A minibinder against the soluble interferon alpha/beta receptor OPG204

The target was the soluble interferon alpha/beta receptor OPG204, or possibly one domain of it.

Target sequence: MCSSVSQDDSPKIFGPRYVRIKAHPGEQLFLHCEAFANPKDVTLIYWLVNGSFPEDLLCSDRIVESEESTLDNGAVLQRSLMLKNVTSEDFKSNFTCVVTNAAGMTQKNILLVARGKKRKHFTSRQ

Starting binder sequence: LSELLKKIAKTSDNEFHPVVFAFAQEQVDKVSDEEIEKEVKKQFPNNKVRQKILIRMFRKVRAFQ

All structures and binding changes here were predicted by computer, and none was measured.

Incorporating asparagine in place of the binder's Arg56 and tyrosine in place of its Phe64, both on helix 4, was predicted to reduce affinity. Arg56 had formed salt bridges with the target's Glu55 and Glu65 and lain against Leu44 and Phe53, whereas the short, neutral asparagine reached only Leu44. Phe64 had covered the target loop from Pro39 to Val42, of which tyrosine kept only Val42. Either loss could have mattered, and the starting design remained the current lead.

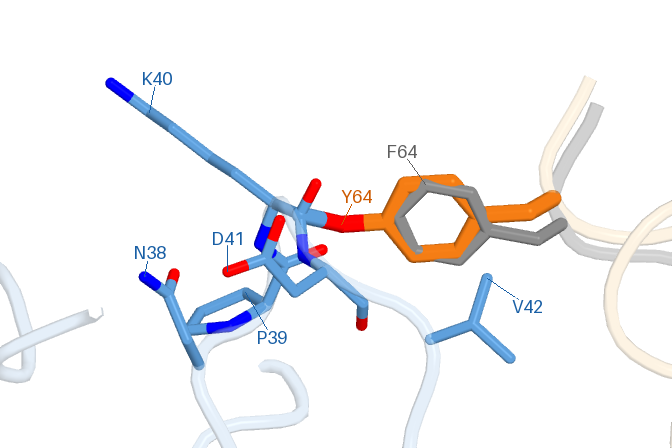
Tyrosine (orange) in place of the binder's Phe64 (gray), with target residues Asn38 through Val42 (blue). Here and below, any dashes link polar atoms that lie close in one sampled model; the text counts only contacts that most of the models share.

For predicted binding, glutamate in place of Lys48 with proline in place of Lys60 was severely detrimental. Lys48 had only grazed the target's Asp56, but Lys60 had lain across its Val42 and Leu44, hydrogen bonded to the Thr43 backbone and paired with Glu68. The mutant could not be placed reliably on the target. Proline lacks both the charge and the amide hydrogen, so it may have cost those contacts and distorted helix 4 too.

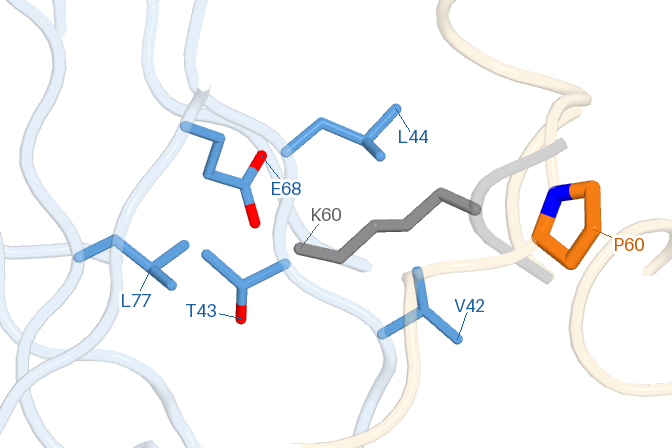
Proline in place of the binder's Lys60, with the target's Val42, Thr43, Leu44 and Glu68.

What methionine in place of Ile53 and glutamate in place of Arg56 did was reduce modelled binding. Ile53 had rested against the target's Tyr46 and Phe53, while methionine merely brushed Leu44 and Tyr46. Glutamate traded the bridges to the target's Glu55 and Glu65 for one to Arg79. The binder shifted, and its His17 lost a hydrogen bond to the target's Tyr46. The new ion pair apparently could not compensate.

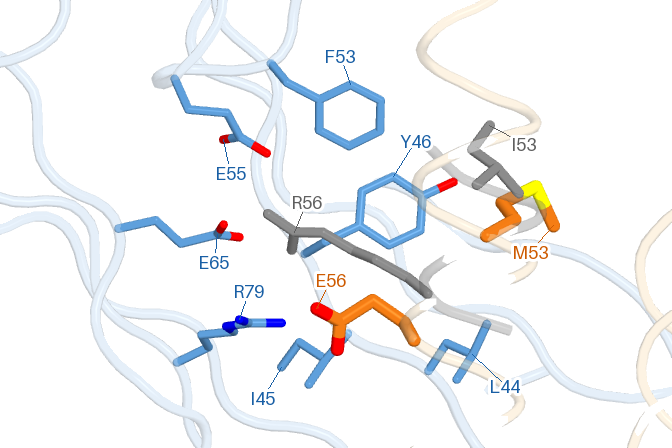
Glutamate and methionine in place of the binder's Arg56 and Ile53, with the target's Tyr46, Phe53, Glu55, Glu65 and Arg79.

With threonine in place of Val49 and leucine in place of Ile55 on the binder, computed binding was about level with the current lead. Threonine, shaped like valine but bearing a hydroxyl, kept the contact with the target's Phe53, reached Leu48 and hydrogen bonded to the Gly51 backbone. Binder position 55 made no lasting contact either way. The added contacts brought no evident gain, and neither substitution was kept.

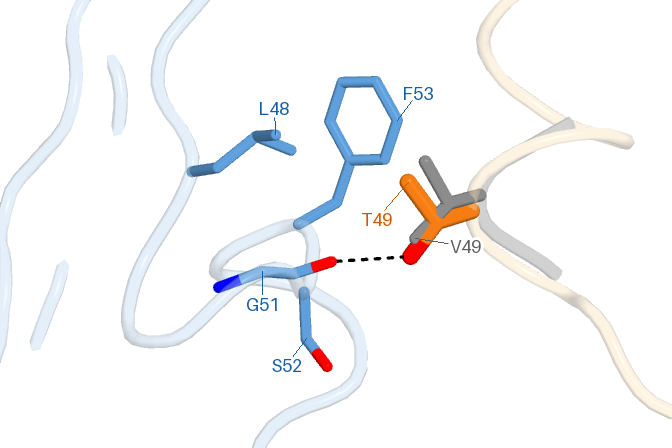
Threonine in place of the binder's Val49, with the target's Leu48, Gly51, Ser52 and Phe53.

Incorporating glutamine in place of Pro18 and tryptophan in place of Phe21, on the binder's helix 2, was predicted to boost affinity. Phe21 had touched only the target's Val42 and Ala102. The larger indole also spread over Thr43, Leu44, Thr100 and Asn101, and tryptophan, which has a ring NH that phenylalanine lacks, hydrogen bonded to Thr100 and the Asn101 backbone. Glutamine gave up proline's faint contact with the target's Ala102. The contacts pointed to tryptophan, though removing a proline may also have helped the helix. This mutant became the current lead.

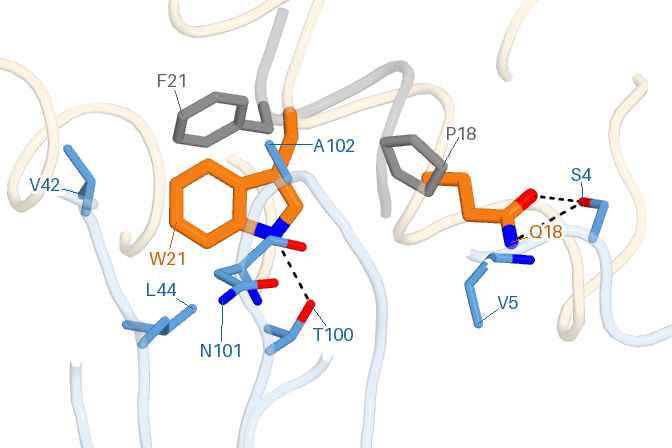
Tryptophan and glutamine in place of the binder's Phe21 and Pro18, with the target's Val42, Leu44, Thr100, Asn101 and Ala102.

As far as modelled binding went, isoleucine in place of His17 with aspartate in place of Arg56 was strongly detrimental. His17 had hydrogen bonded to the target's Tyr46 and sat against Thr100 and Met105; isoleucine, with no polar group, retained only Thr100. Aspartate held none of the arginine's contacts, and the binder moved, breaking the hydrogen bond from its Trp21 to the target's Thr100. Both binding helices had probably been loosened at once.

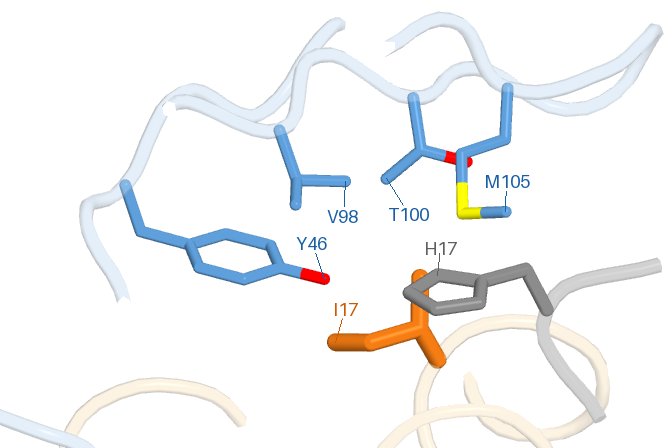
Isoleucine in place of the binder's His17, with the target's Tyr46, Val98, Thr100 and Met105.

The effect of serine in place of Glu15 and isoleucine in place of Lys60 was to reduce predicted binding. Serine lost only a glancing contact with the target's Met1. Isoleucine still met the target's Val42 but could supply neither the hydrogen bond to Thr43 nor the salt bridge to Glu68, making the missing amino group the likelier cause.

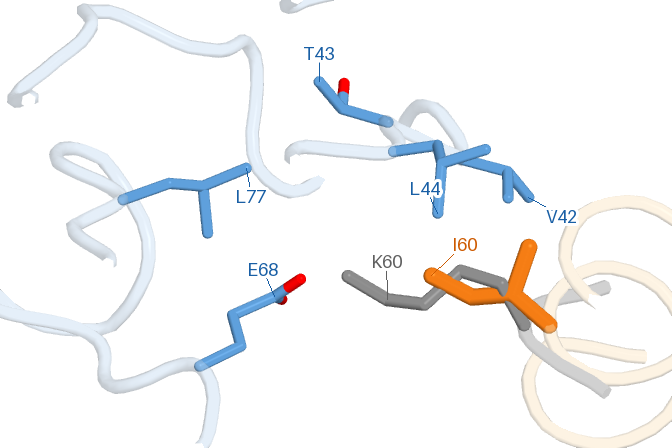
Isoleucine in place of the binder's Lys60, with the target's Val42, Thr43, Leu44 and Glu68.

Proline in place of Asn14 and alanine in place of Phe64 on the binder left computed binding roughly flat against the current lead, which stood. Position 14 had no stable contact before or after. Alanine surrendered the ring's contacts with the target's Lys40 and Asp41 and scarcely reached Val42. That suggested Phe64 contributed little, and that the first mutant had suffered mainly from losing Arg56.

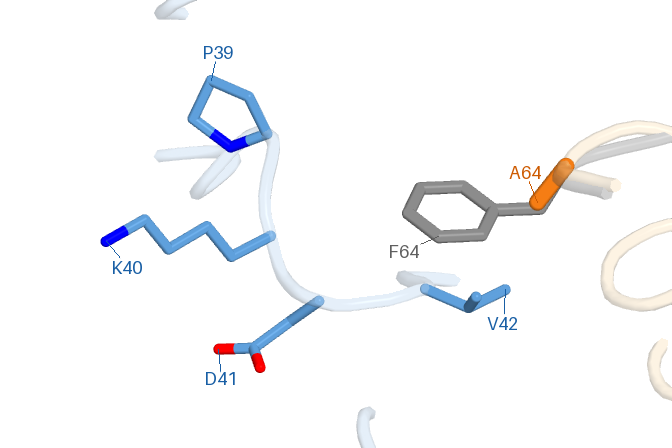
Alanine in place of the binder's Phe64, with target residues Pro39 through Val42.

Incorporating tyrosine in place of both Trp21 and Lys60 was predicted to reduce affinity sharply. Tyr21 found a hydrogen bond to the target's Val42 backbone but lost Thr43, Leu44 and Thr100, along with the hydrogen bond to Asn101. Tyr60 looked well connected, lying along the target's Val42 to Leu44 and hydrogen bonding to Glu68 and Arg79, yet the salt bridge and the bond to the Thr43 backbone were gone. The new contacts seemed a poor exchange for the indole and the charge.

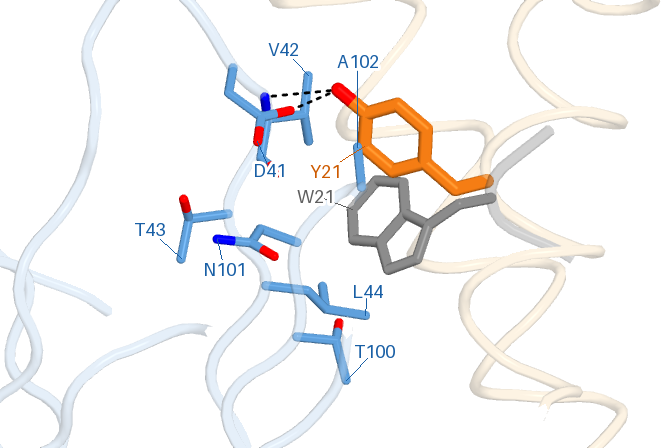
Tyrosine in place of the binder's Trp21, with target residues Asp41 through Leu44 and Thr100 through Ala102.

For expected binding, asparagine in place of both Lys48 and Lys52 was about neutral, and the pair was not carried forward. Binder position 48 still only skimmed the target's Asp56. Lys52 had formed salt bridges with the target's Glu55 and Asp56, whereas asparagine hydrogen bonded to Glu55 and stayed against Phe53. A polar contact appeared sufficient here.

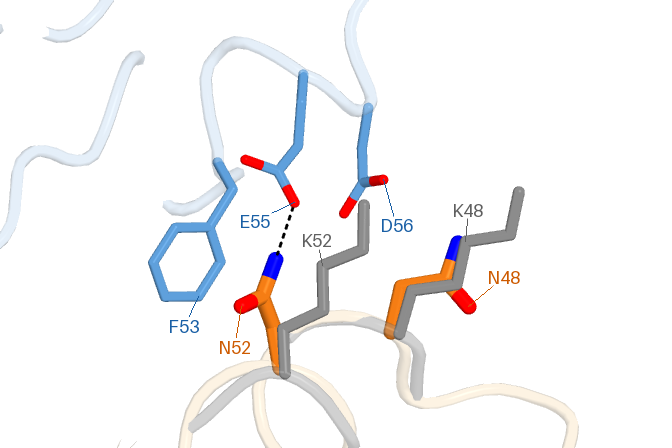
Asparagine in place of the binder's Lys52 and Lys48, with the target's Phe53, Glu55 and Asp56.

What arginine in place of Gln18 and phenylalanine in place of Lys60 did was greatly reduce modelled binding. Arginine gained only marginal contact with the target's Ala102 and Ala103. Phenylalanine lay on the target's Val42 and Leu44 but, like isoleucine, lost the polar links to Thr43 and Glu68, again suggesting that hydrophobic contact could not replace this lysine.

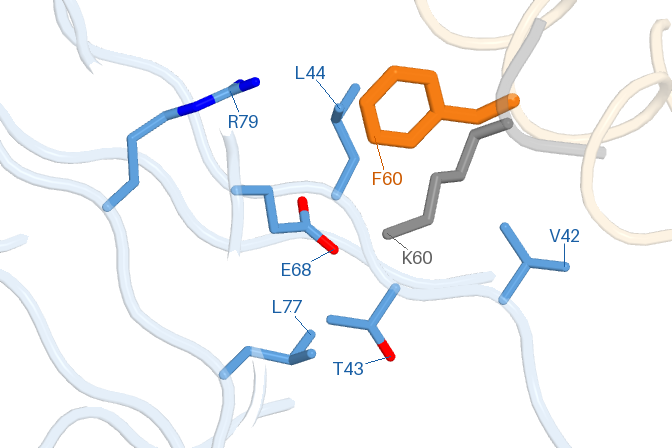
Phenylalanine in place of the binder's Lys60, with the target's Val42, Thr43, Leu44 and Glu68.

With glutamate in place of Asn14 and isoleucine in place of Gln18 on the binder, predicted binding about matched the current lead, which was retained. Neither position engaged the target consistently, before or after. Elsewhere, His17 lost its hydrogen bond to the target's Tyr46, and Trp21 exchanged contact with the target's Thr43 and Leu44 for a bond to the Val42 backbone. These changes may have offset one another.

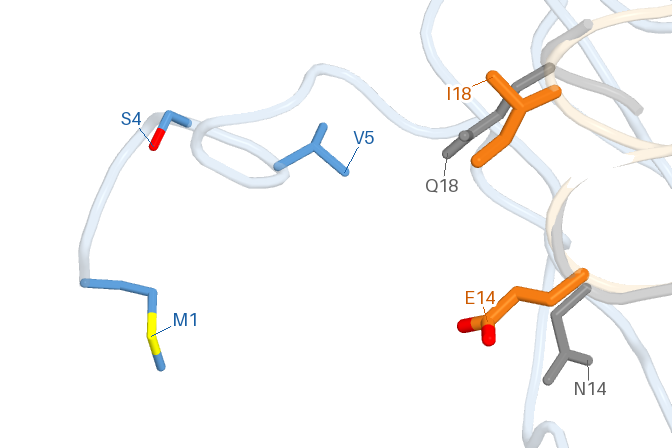
Isoleucine and glutamate in place of the binder's Gln18 and Asn14, with the target's Met1, Ser4 and Val5.

Incorporating arginine in place of Lys52 and glutamate in place of Arg56 lowered predicted affinity. Arg52 left the target's Asp56 and bridged Glu55 and Glu65, much as Arg56 had, while Glu56 paired with the target's Arg79. However, Glu56 also sat near the target's Glu68, Arg52 lay near its Arg79, and the binder shifted. Supplying the positive charge from a helical turn away apparently did not restore the fit.

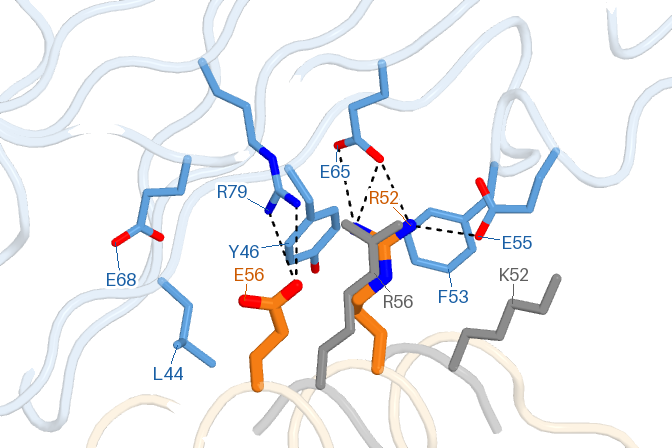
Arginine and glutamate in place of the binder's Lys52 and Arg56, with the target's Phe53, Glu55, Glu65, Glu68 and Arg79.

As for computed binding, aspartate in place of Ser12 with tyrosine in place of Lys52 was highly detrimental. Tyrosine kept the target's Phe53 but lost Glu55 and Asp56. Since asparagine had been tolerated, the lost charge alone was an unlikely explanation; bulk or the lack of any bond to Glu55 fitted better. Position 12, in a binder loop, had no stable contact in either form, though an indirect effect remained possible.

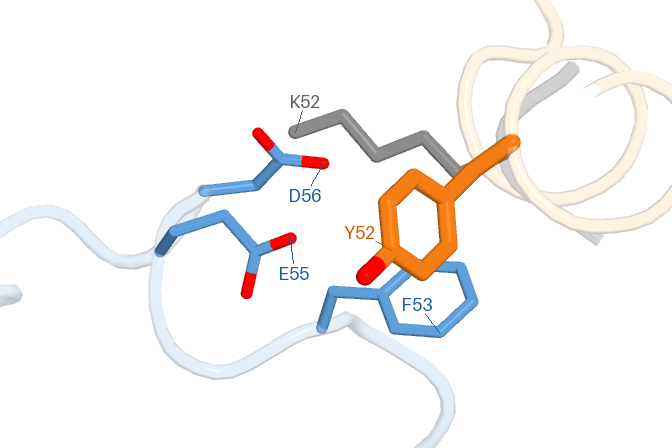
Tyrosine in place of the binder's Lys52, with the target's Phe53, Glu55 and Asp56.

What arginine in place of Gln51 and tryptophan in place of Phe58 did was boost predicted binding, making this mutant the current lead. Neither helix 4 position held a contact with the target, before or after. Lys60 moved from the target's Val42 to Leu44, while His17 and Trp21 lost touch with the target's Met105 and Thr43, respectively. The contacts did not explain the gain.

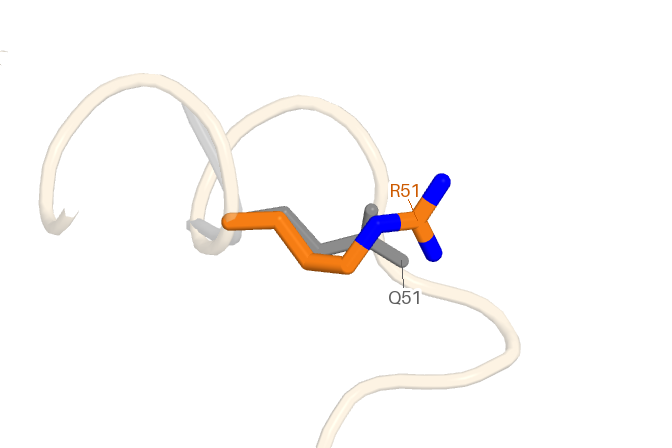
Arginine in place of the binder's Gln51, with no target residue near enough to draw.

With isoleucine in place of Ala24 and threonine in place of Val49 on the binder, modelled binding rose above the current lead, and both were kept. Position 24, on helix 2, had no lasting target contact either way. Threonine again stayed against the target's Phe53 and bonded to the Gly51 backbone. Meanwhile His17 regained the target's Met105, and Gln18 hydrogen bonded to the backbone of the target's Gly104. Because threonine had earlier been part of a neutral mutant, isoleucine may have helped indirectly, but neither was tested alone.

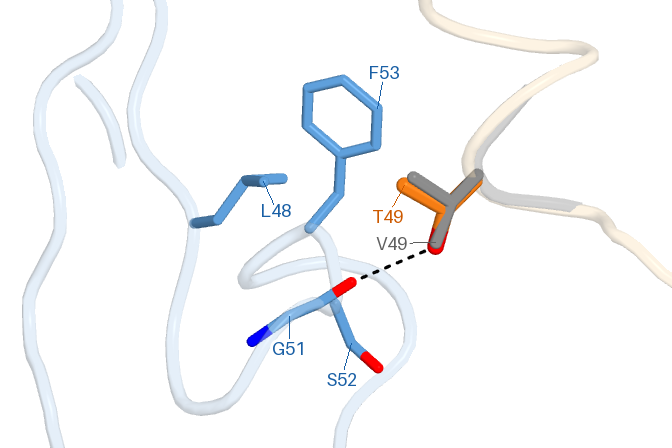
Threonine in place of the binder's Val49, with the target's Leu48, Gly51, Ser52 and Phe53.

That mutant was the best overall, carrying Gln18, Trp21, Ile24, Thr49, Arg51 and Trp58. It was predicted to bind far better than the starting design, through a confidently modelled interface.

Final binder sequence: LSELLKKIAKTSDNEFHQVVWAFIQEQVDKVSDEEIEKEVKKQFPNNKTRRKILIRMWRKVRAFQ

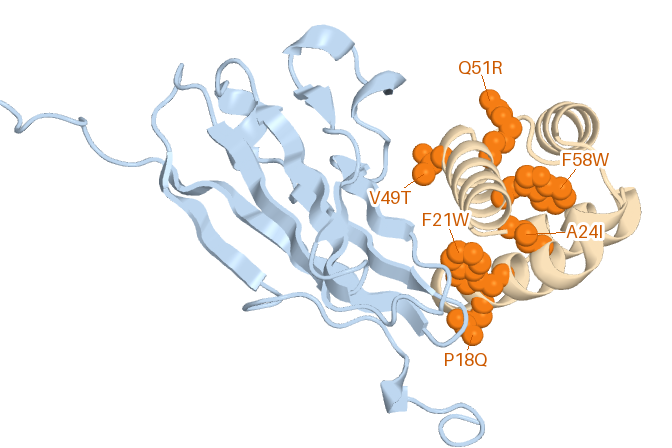
The final complex, with the target pale blue, the binder pale orange and side chains that differ from the start as orange spheres.

The predictions favored a binder that held this target through helices 2 and 4. On helix 2, they preferred tryptophan at 21, spanning the target segments around Val42 and Thr100, with histidine at 17 beside the target's Tyr46. On helix 4, they favored long, positive side chains: arginine at 56 for the target's Glu55 and Glu65, and lysine at 60 for its Glu68 and Thr43 backbone. Binder Ile53 and Met57 supplied hydrophobic contact with the target's Tyr46, Phe53 and Leu44, though their worth was never isolated. Binder position 52 accepted lysine or asparagine, 49 valine or threonine, and 64 even alanine, while positions outside the interface also appeared worth varying. With the caveat that every substitution came paired with another, the predictions argued against acidic or short residues at 56, proline, hydrophobic or aromatic residues at 60, isoleucine at 17, and tyrosine at 21 or 52.